The target was an RNA-binding protein from Eubacteriales.

Target sequence: MASVQPYEIVLSLAGHDKGNLFCVIGAEGDFLLLADGKERKLDAPKRKRMKHVRGVGTSAHPAIARLQRGEPVTDRALRQALAAFRVSDPDRRRQSSCRKKI

Starting nanobody, numbered sequentially along the chain: QVQLVESGGGLVQAGGSLRLSCAASGFTEKILQSAWYRQAPGKEREWVAAIYIEFGVTRYADSVKGRFTISRDNAKNTVYLQMNSLKPEDTAVYYCNVRSINRGGRIYDYWGQGTQVTVSA

Structure prediction before any mutation:
């Protein structure tokens, strides 16, 4: 597995979800298992090829720490963690804002 | 149908070693990660170590780094916890956890029944 780590935050680079953030919750071969707690819930992640995402950092949010340990986490908590991550990273905010305006 | 069976616990003197095993059976789904937890009397269950199988990554709680090693036997679908330089504060029931994904893309967590580890001073 290239540079992406378990429970890292990634940015989608292609497809209908281009520009969206996800948490990496697993891997299968060349695919990552991704969840955002919204359209792709924790118990039913999206499969996406690694080449179609970019690692954009790790989150210090308590929900992500609990996920890594295998503790119960709600989809709402994951959404909150991703929203907090989005606000705290200027590059993420710029890309997301630009995508929506275009 | 899915079963996780821990073994290898017991009584050991401080400074000693034990090797815990977690045998997984009945899985028809892909195992994504395995972990060890422990619970001492009067305390909450705490995470000890994890192996993220497809990533080839292991992670440890600070309290066990350098003393414990998690590993996996691919052929036996078994996860191990080698515990060296054991201390009385390592005394706990040790639980195995497995996270899997089924063919429908659903994620599940499974837990074993636990195995007692007692470290005497």
């Amino acid at each position: 597995m290239a540079s992406v780590q378990p429970y890292e935050i990634v940015l989608s680079l292609a497809g209908h979800d281009k520009g969206n953030l996800f948490c990496v919750i697993g891997a299968e071969g060349d695919f990552l298992l991704l969840a955002d707690g919204k359209e792709r819930k924790l118990d039913a992640p999206k499969r996406k090829r690694m080449k179609h995402v970019r690692g954009v950092g790790t989150s210090a949010h308590p929900a992500i720490a609990r996920l890594q340990r295998g503790e119960p986490v709600t989809d709402r908590a994951l959404r909150q963690a991703l929203a907090a991550f989005r606000v705290s990273d200027p590059d993420r905010r710029r890309q997301s804002s630009c995508r929506k305006k275009i | 149908q899915v079963q996780l069976v821990e073994s290898g616990g017991g009584l050991v003197q401080a400074g000693g070693s034990l090797r815990l095993s977690c045998a997984a059976s009945g899985f028809t789904e892909k195992i994504l990660q395995s972990a060890w937890y422990r619970q001492a009397p009067g305390k909450e269950r705490e995470w000890v170590a994890a192996i993220y199988i497809e990533f080839g990554v292991t992670r440890y709680a600070d309290s066990v780094k350098g003393r414990f090693t998690i590993s996996r036997d691919n052929a036996k679908n078994t996860v191990y916890l080698q515990m060296n330089s054991l201390k009385p504060e390592d005394t706990a029931v040790y639980y195995c956890n497995v996270r899997s994904i089924n063919r429908g893309g659903r994620i599940y967590d499974y837990w074993g029944q636990g195995t007692q580890v007692t470290v005497s001073a």

All structures and binding outcomes here were predicted from models, not measured.

The first candidate carried E29→M + F55→L. The nanobody's E29 had no steady target contact, while F55, in CDR2, covered the target's M1, V4, Q5, P6, V24, G26, A27 and L32. Predicted binding was stronger, and this became the template. M29 made no steady contact either, but L55 kept the target's V4, P6, G26 and A27, and the nanobody's R59 gained a hydrogen bond to target Q5 as several others were lost. Leucine may fit this largely nonpolar patch better, though neither mutation was tested alone.

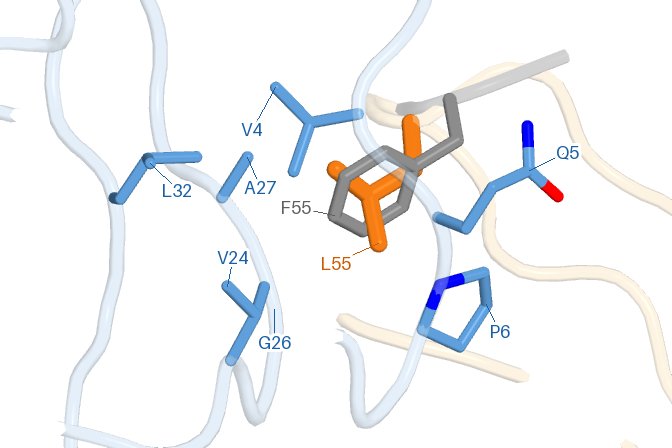
F55→L beside target V4, P6, V24, G26 and A27, with the old side chain gray, the new one orange and target residues blue. Throughout, dashed lines are the polar contacts of just the one model drawn; the text goes by what most predictions agree on, which may be fewer bonds.

Y52→D + V57→Y changed CDR2 residues that both rested on the target's P6, with Y52 also touching Y7. Predicted binding was far weaker, with no reliable pose. Replacing a ring with a charge, or crowding the proline with tyrosine, could have disrupted the packing.

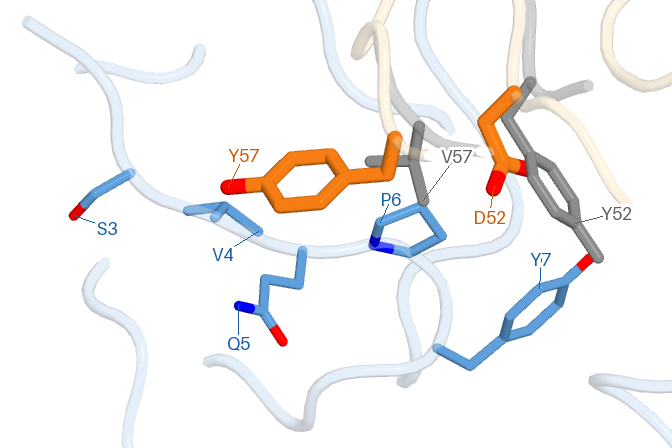
Y52→D + V57→Y near target P6 and Y7.

In E54→Q + G105→S, the original glutamate lay against the target's A27 and E28 and hydrogen-bonded to the G29 backbone, while the CDR3 glycine grazed target D43, A44 and P45. The model predicted much weaker binding. Both replacements kept those contacts. The nanobody's L55 slipped off target V4 and G26, but the contacts offered no clear explanation for so large a drop.

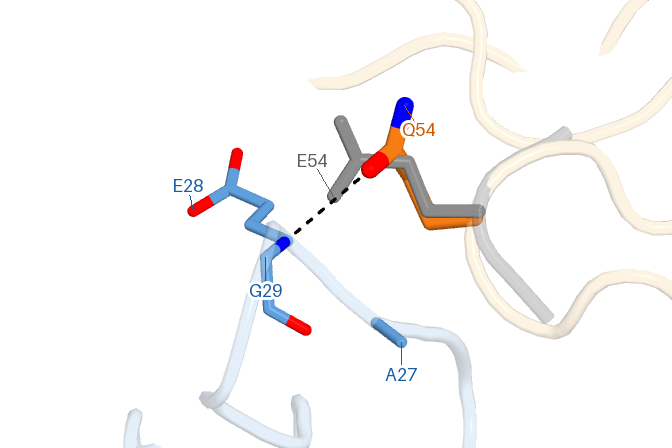
E54→Q beside target A27, E28 and G29.

E54→D + S100→A shortened that same acidic side chain and replaced a CDR3 serine with no steady target contact. Predicted binding strengthened, making this the new template. D54 retained the contacts with target A27, E28 and G29, and A100 added none. A shorter side chain may make the same hydrogen bond with less loss of flexibility, or alanine may have helped CDR3 indirectly.

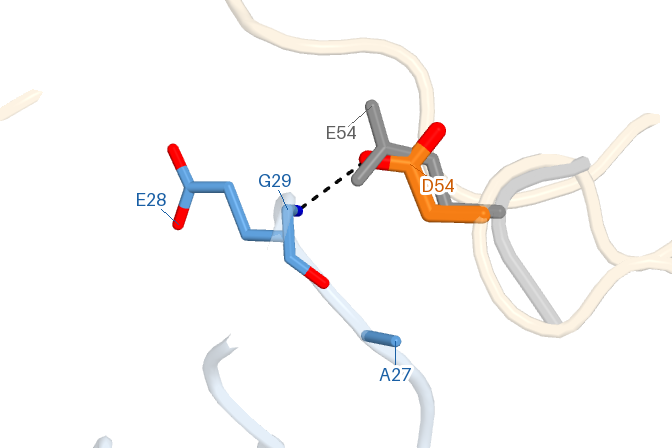
E54→D beside target A27, E28 and G29.

D54→G + V57→T removed the side chain at the target's A27–G29 stretch and added a hydroxyl where valine met target P6. This candidate was predicted to bind more weakly. T57 still reached the proline, but G54 only brushed A27, and the nanobody's R59 lost its bond to target Q5. Giving up the G29 hydrogen bond probably contributed.

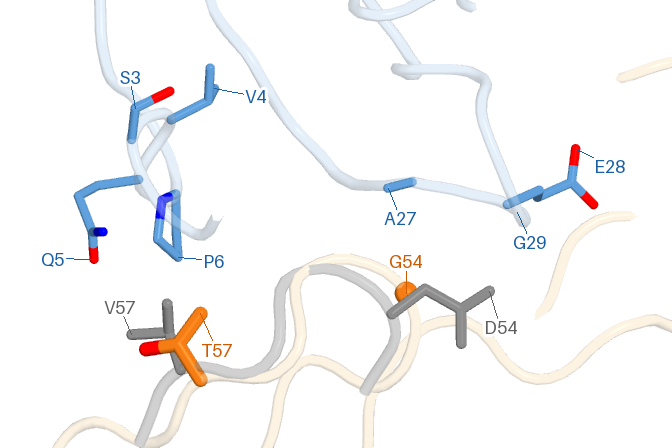
D54→G + V57→T near target P6, A27, E28 and G29.

Q33→E + D54→G paired the same glycine with a change in CDR1, where Q33 lightly touched the target's Y7 and I25. Predicted binding weakened. E33 only grazed Y7, and although the nanobody's R99 gained a hydrogen bond to that tyrosine, G54 again lost the hold on target E28 and G29, a plausible shared cause.

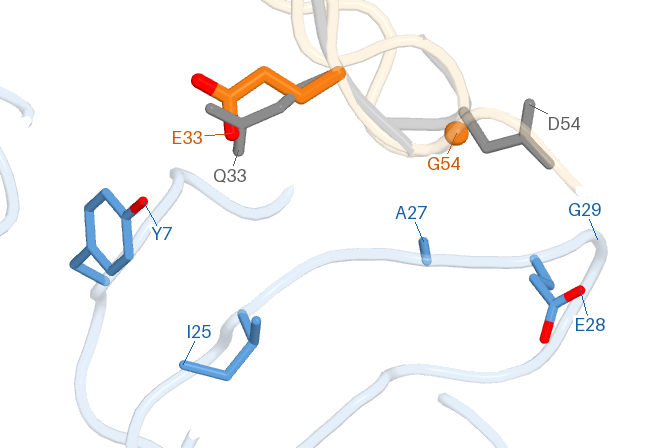
Q33→E + D54→G near target Y7, I25, A27 and G29.

Y52→H + G105→N replaced the ring against the target's P6 and Y7 and the glycine skimming its D43–P45 loop. Predicted binding was about the same, so the template stayed. H52 preserved the packing, suggesting that a smaller ring could serve. N105 hydrogen-bonded to target R47 and the P45 backbone, perhaps offset by the nanobody's I101 leaving target L33.

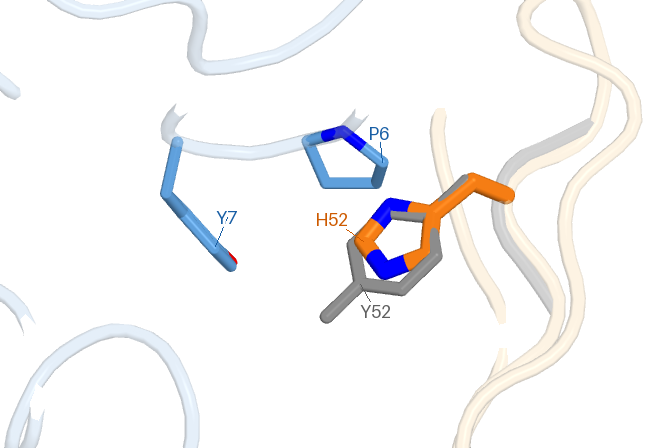
Y52→H against target P6 and Y7.

D54→E + I101→T restored glutamate at the target's A27–G29 stretch and changed a CDR3 isoleucine that leaned on target L33. The result was far weaker predicted binding. Both residues kept their partners, but the nanobody's L55 lost target V4 and V24. Glutamate may have displaced its neighbor, and threonine offered L33 less nonpolar surface.

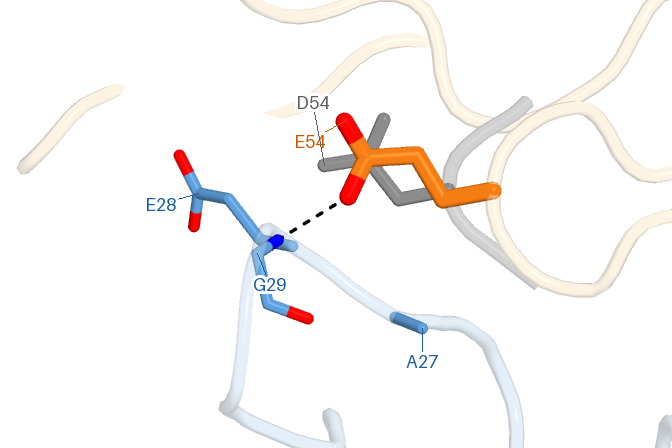
D54→E beside target A27, E28 and G29.

L32→R + I107→V altered a CDR1 leucine touching the target's L33 and a CDR3 isoleucine that packed against target D43 and P45, with a backbone-to-backbone hydrogen bond to D43. Predicted binding fell sharply, and no dependable pose emerged. A charge beside L33 seemed the harsher change, though valine may also have loosened the CDR3 anchor.

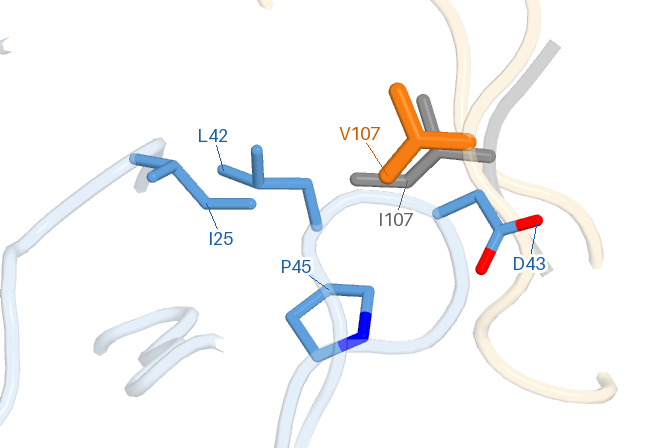
I107→V near target I25, L42, D43 and P45.

D54→E + L55→F returned both positions to their starting residues. D54 had held the target's A27–G29 stretch, and L55 its V4, P6, V24, G26 and A27. Binding was predicted to be weaker. E54 kept its contacts and F55 added target Q5 and L32, while the nanobody's I107 stopped packing against target D43. With M29 and A100 still present, the result supported the shorter CDR2 pair without separating its members.

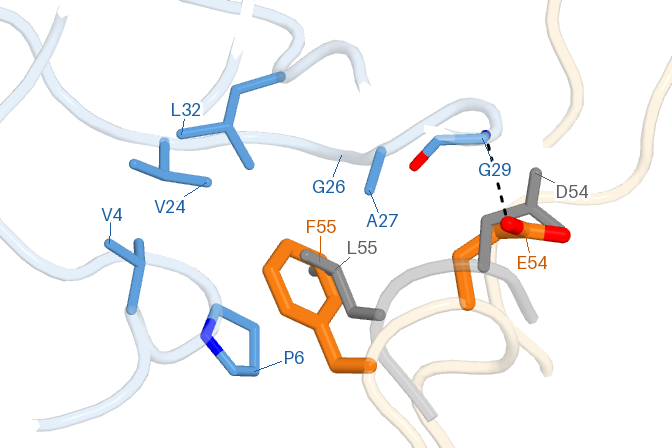
D54→E + L55→F near target V4, P6, V24, A27 and G29.

L32→N + R99→H changed the leucine on the target's L33 and a CDR3 arginine in faint contact with target Y7. Predicted binding was much weaker, and the model could not place the nanobody with confidence. Polar asparagine was probably a poor partner for L33, although histidine may have contributed.

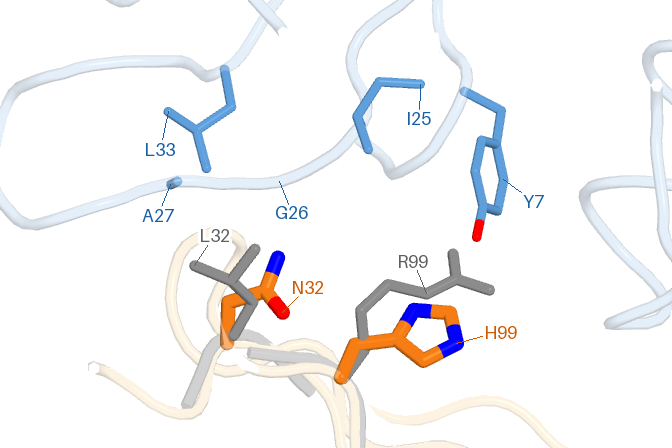
L32→N + R99→H, laid onto the template's pose, near target Y7, I25 and L33.

L32→Y + L55→W put aromatic rings in place of the leucines on the target's L33 and on its patch around P6 and V24. This gave far weaker predicted binding. Y32 added target G26, and W55 spread to target Q5 and L32 and hydrogen-bonded to the V4 backbone. However, the nanobody's D54 left target A27 and its R59 lost the bond to Q5, suggesting that the bulk shifted CDR2.

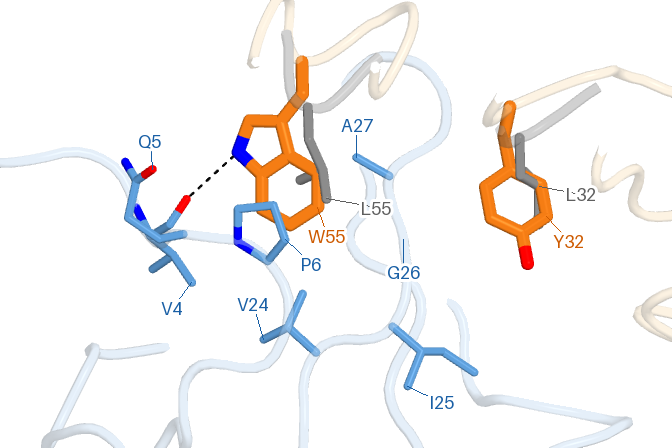
L32→Y + L55→W near target V4, P6, V24, G26 and A27.

D54→W + I107→S changed the residues hydrogen-bonded to the target's G29 and D43. Predicted binding dropped steeply, leaving no trustworthy pose. Tryptophan may have been too large for the aspartate's place, and serine would have lost much of the packing against target P45.

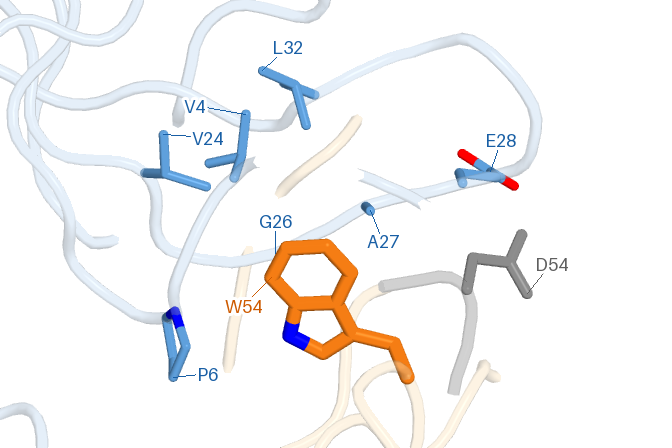
D54→W near target V24, G26, A27 and E28.

D54→F + R106→K replaced the aspartate at the target's G29 and the CDR3 arginine that formed a salt bridge with target D43. Much weaker binding was predicted, without a settled pose. Phenylalanine's side chain could not hydrogen-bond, and lysine, though still positive, may not have matched arginine's geometry.

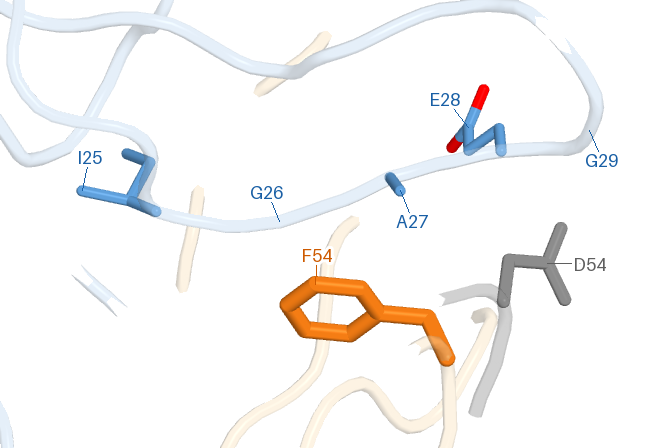
D54→F near target G26, A27, E28 and G29.

D54→Y + R106→L changed the same partners of target G29 and D43. Predicted binding was again far weaker and the pose uncertain. Leucine could not form the salt bridge, and tyrosine's hydroxyl probably lay too far out to substitute for aspartate.

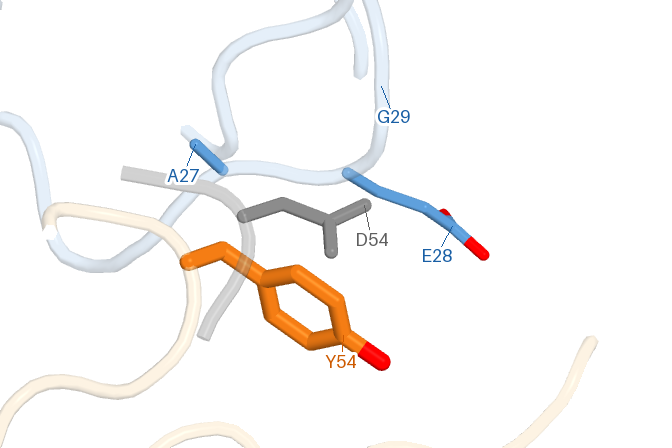
D54→Y near target A27, E28 and G29.

D54→I + R106→H also exchanged the residues holding target G29 and D43. Predicted binding weakened greatly, with no credible pose. Isoleucine lacked a polar group, and histidine is shorter than arginine and mostly neutral. Since R106 only ever changed alongside D54, its own importance remained an inference.

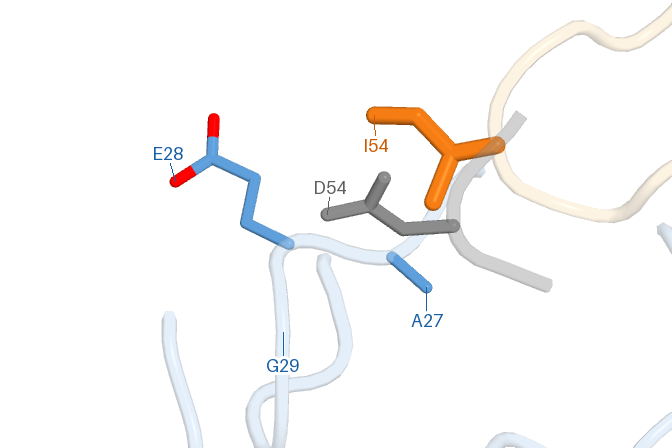
D54→I near target A27, E28 and G29.

Q33→E + L55→F changed the glutamine grazing the target's Y7 and I25 and the leucine on its patch around P6 and V24. Predicted binding was weaker. The nanobody's E33 and R99 hydrogen-bonded to target Y7, and F55 reached target Q5 and L32, but the nanobody's R59 traded its Q5 bond for one to the target's P6 backbone. Added contacts again brought no benefit, consistent with a preference for leucine, though E33 could share responsibility.

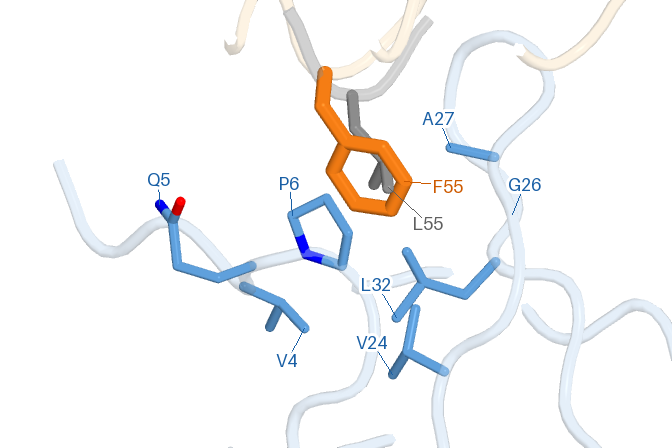
L55→F against target V4, Q5, P6, V24, G26, A27 and L32.

The best design was the template carrying E29→M + E54→D + F55→L + S100→A. It had a confidently modeled interface and far stronger predicted binding than the starting nanobody.

Final sequence: QVQLVESGGGLVQAGGSLRLSCAASGFTMKILQSAWYRQAPGKEREWVAAIYIDLGVTRYADSVKGRFTISRDNAKNTVYLQMNSLKPEDTAVYYCNVRAINRGGRIYDYWGQGTQVTVSA

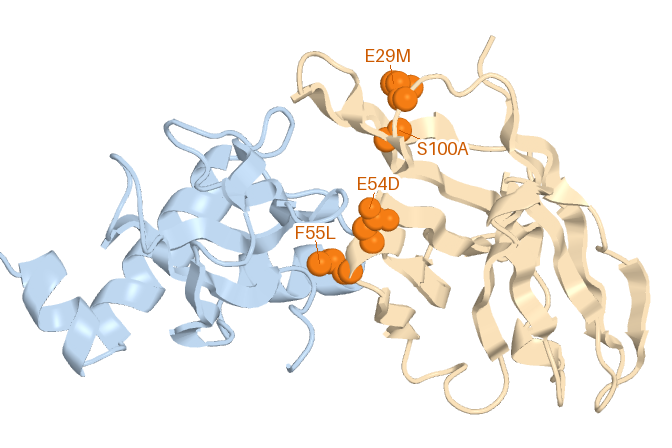
The final complex, with the target pale blue, the nanobody pale orange and side chains that differ from the start as orange spheres.

Against this target, the predictions favored a compact CDR2: leucine at nanobody position 55 on target V4, P6, V24, G26 and A27, and aspartate at 54 bonded to the target's G29 backbone. A ring at 52 and valine at 57 covered target P6, while R59 reached target Q5. Elsewhere, they favored keeping the nanobody's nonpolar L32 and I101 against target L33, and its R106 and I107 for the salt bridge, backbone bond and packing at target D43 and P45. The nanobody's K30 on target E28, and framework Y37 and W47 around target R69 and G70, completed the interface but were never varied.

All mutations came in pairs, so these preferences remained provisional. The predictions argued against glycine or bulky hydrophobic residues at nanobody position 54, aromatics at 55, polar or aromatic replacements at 32, and choosing a side chain simply because it touched more of the target.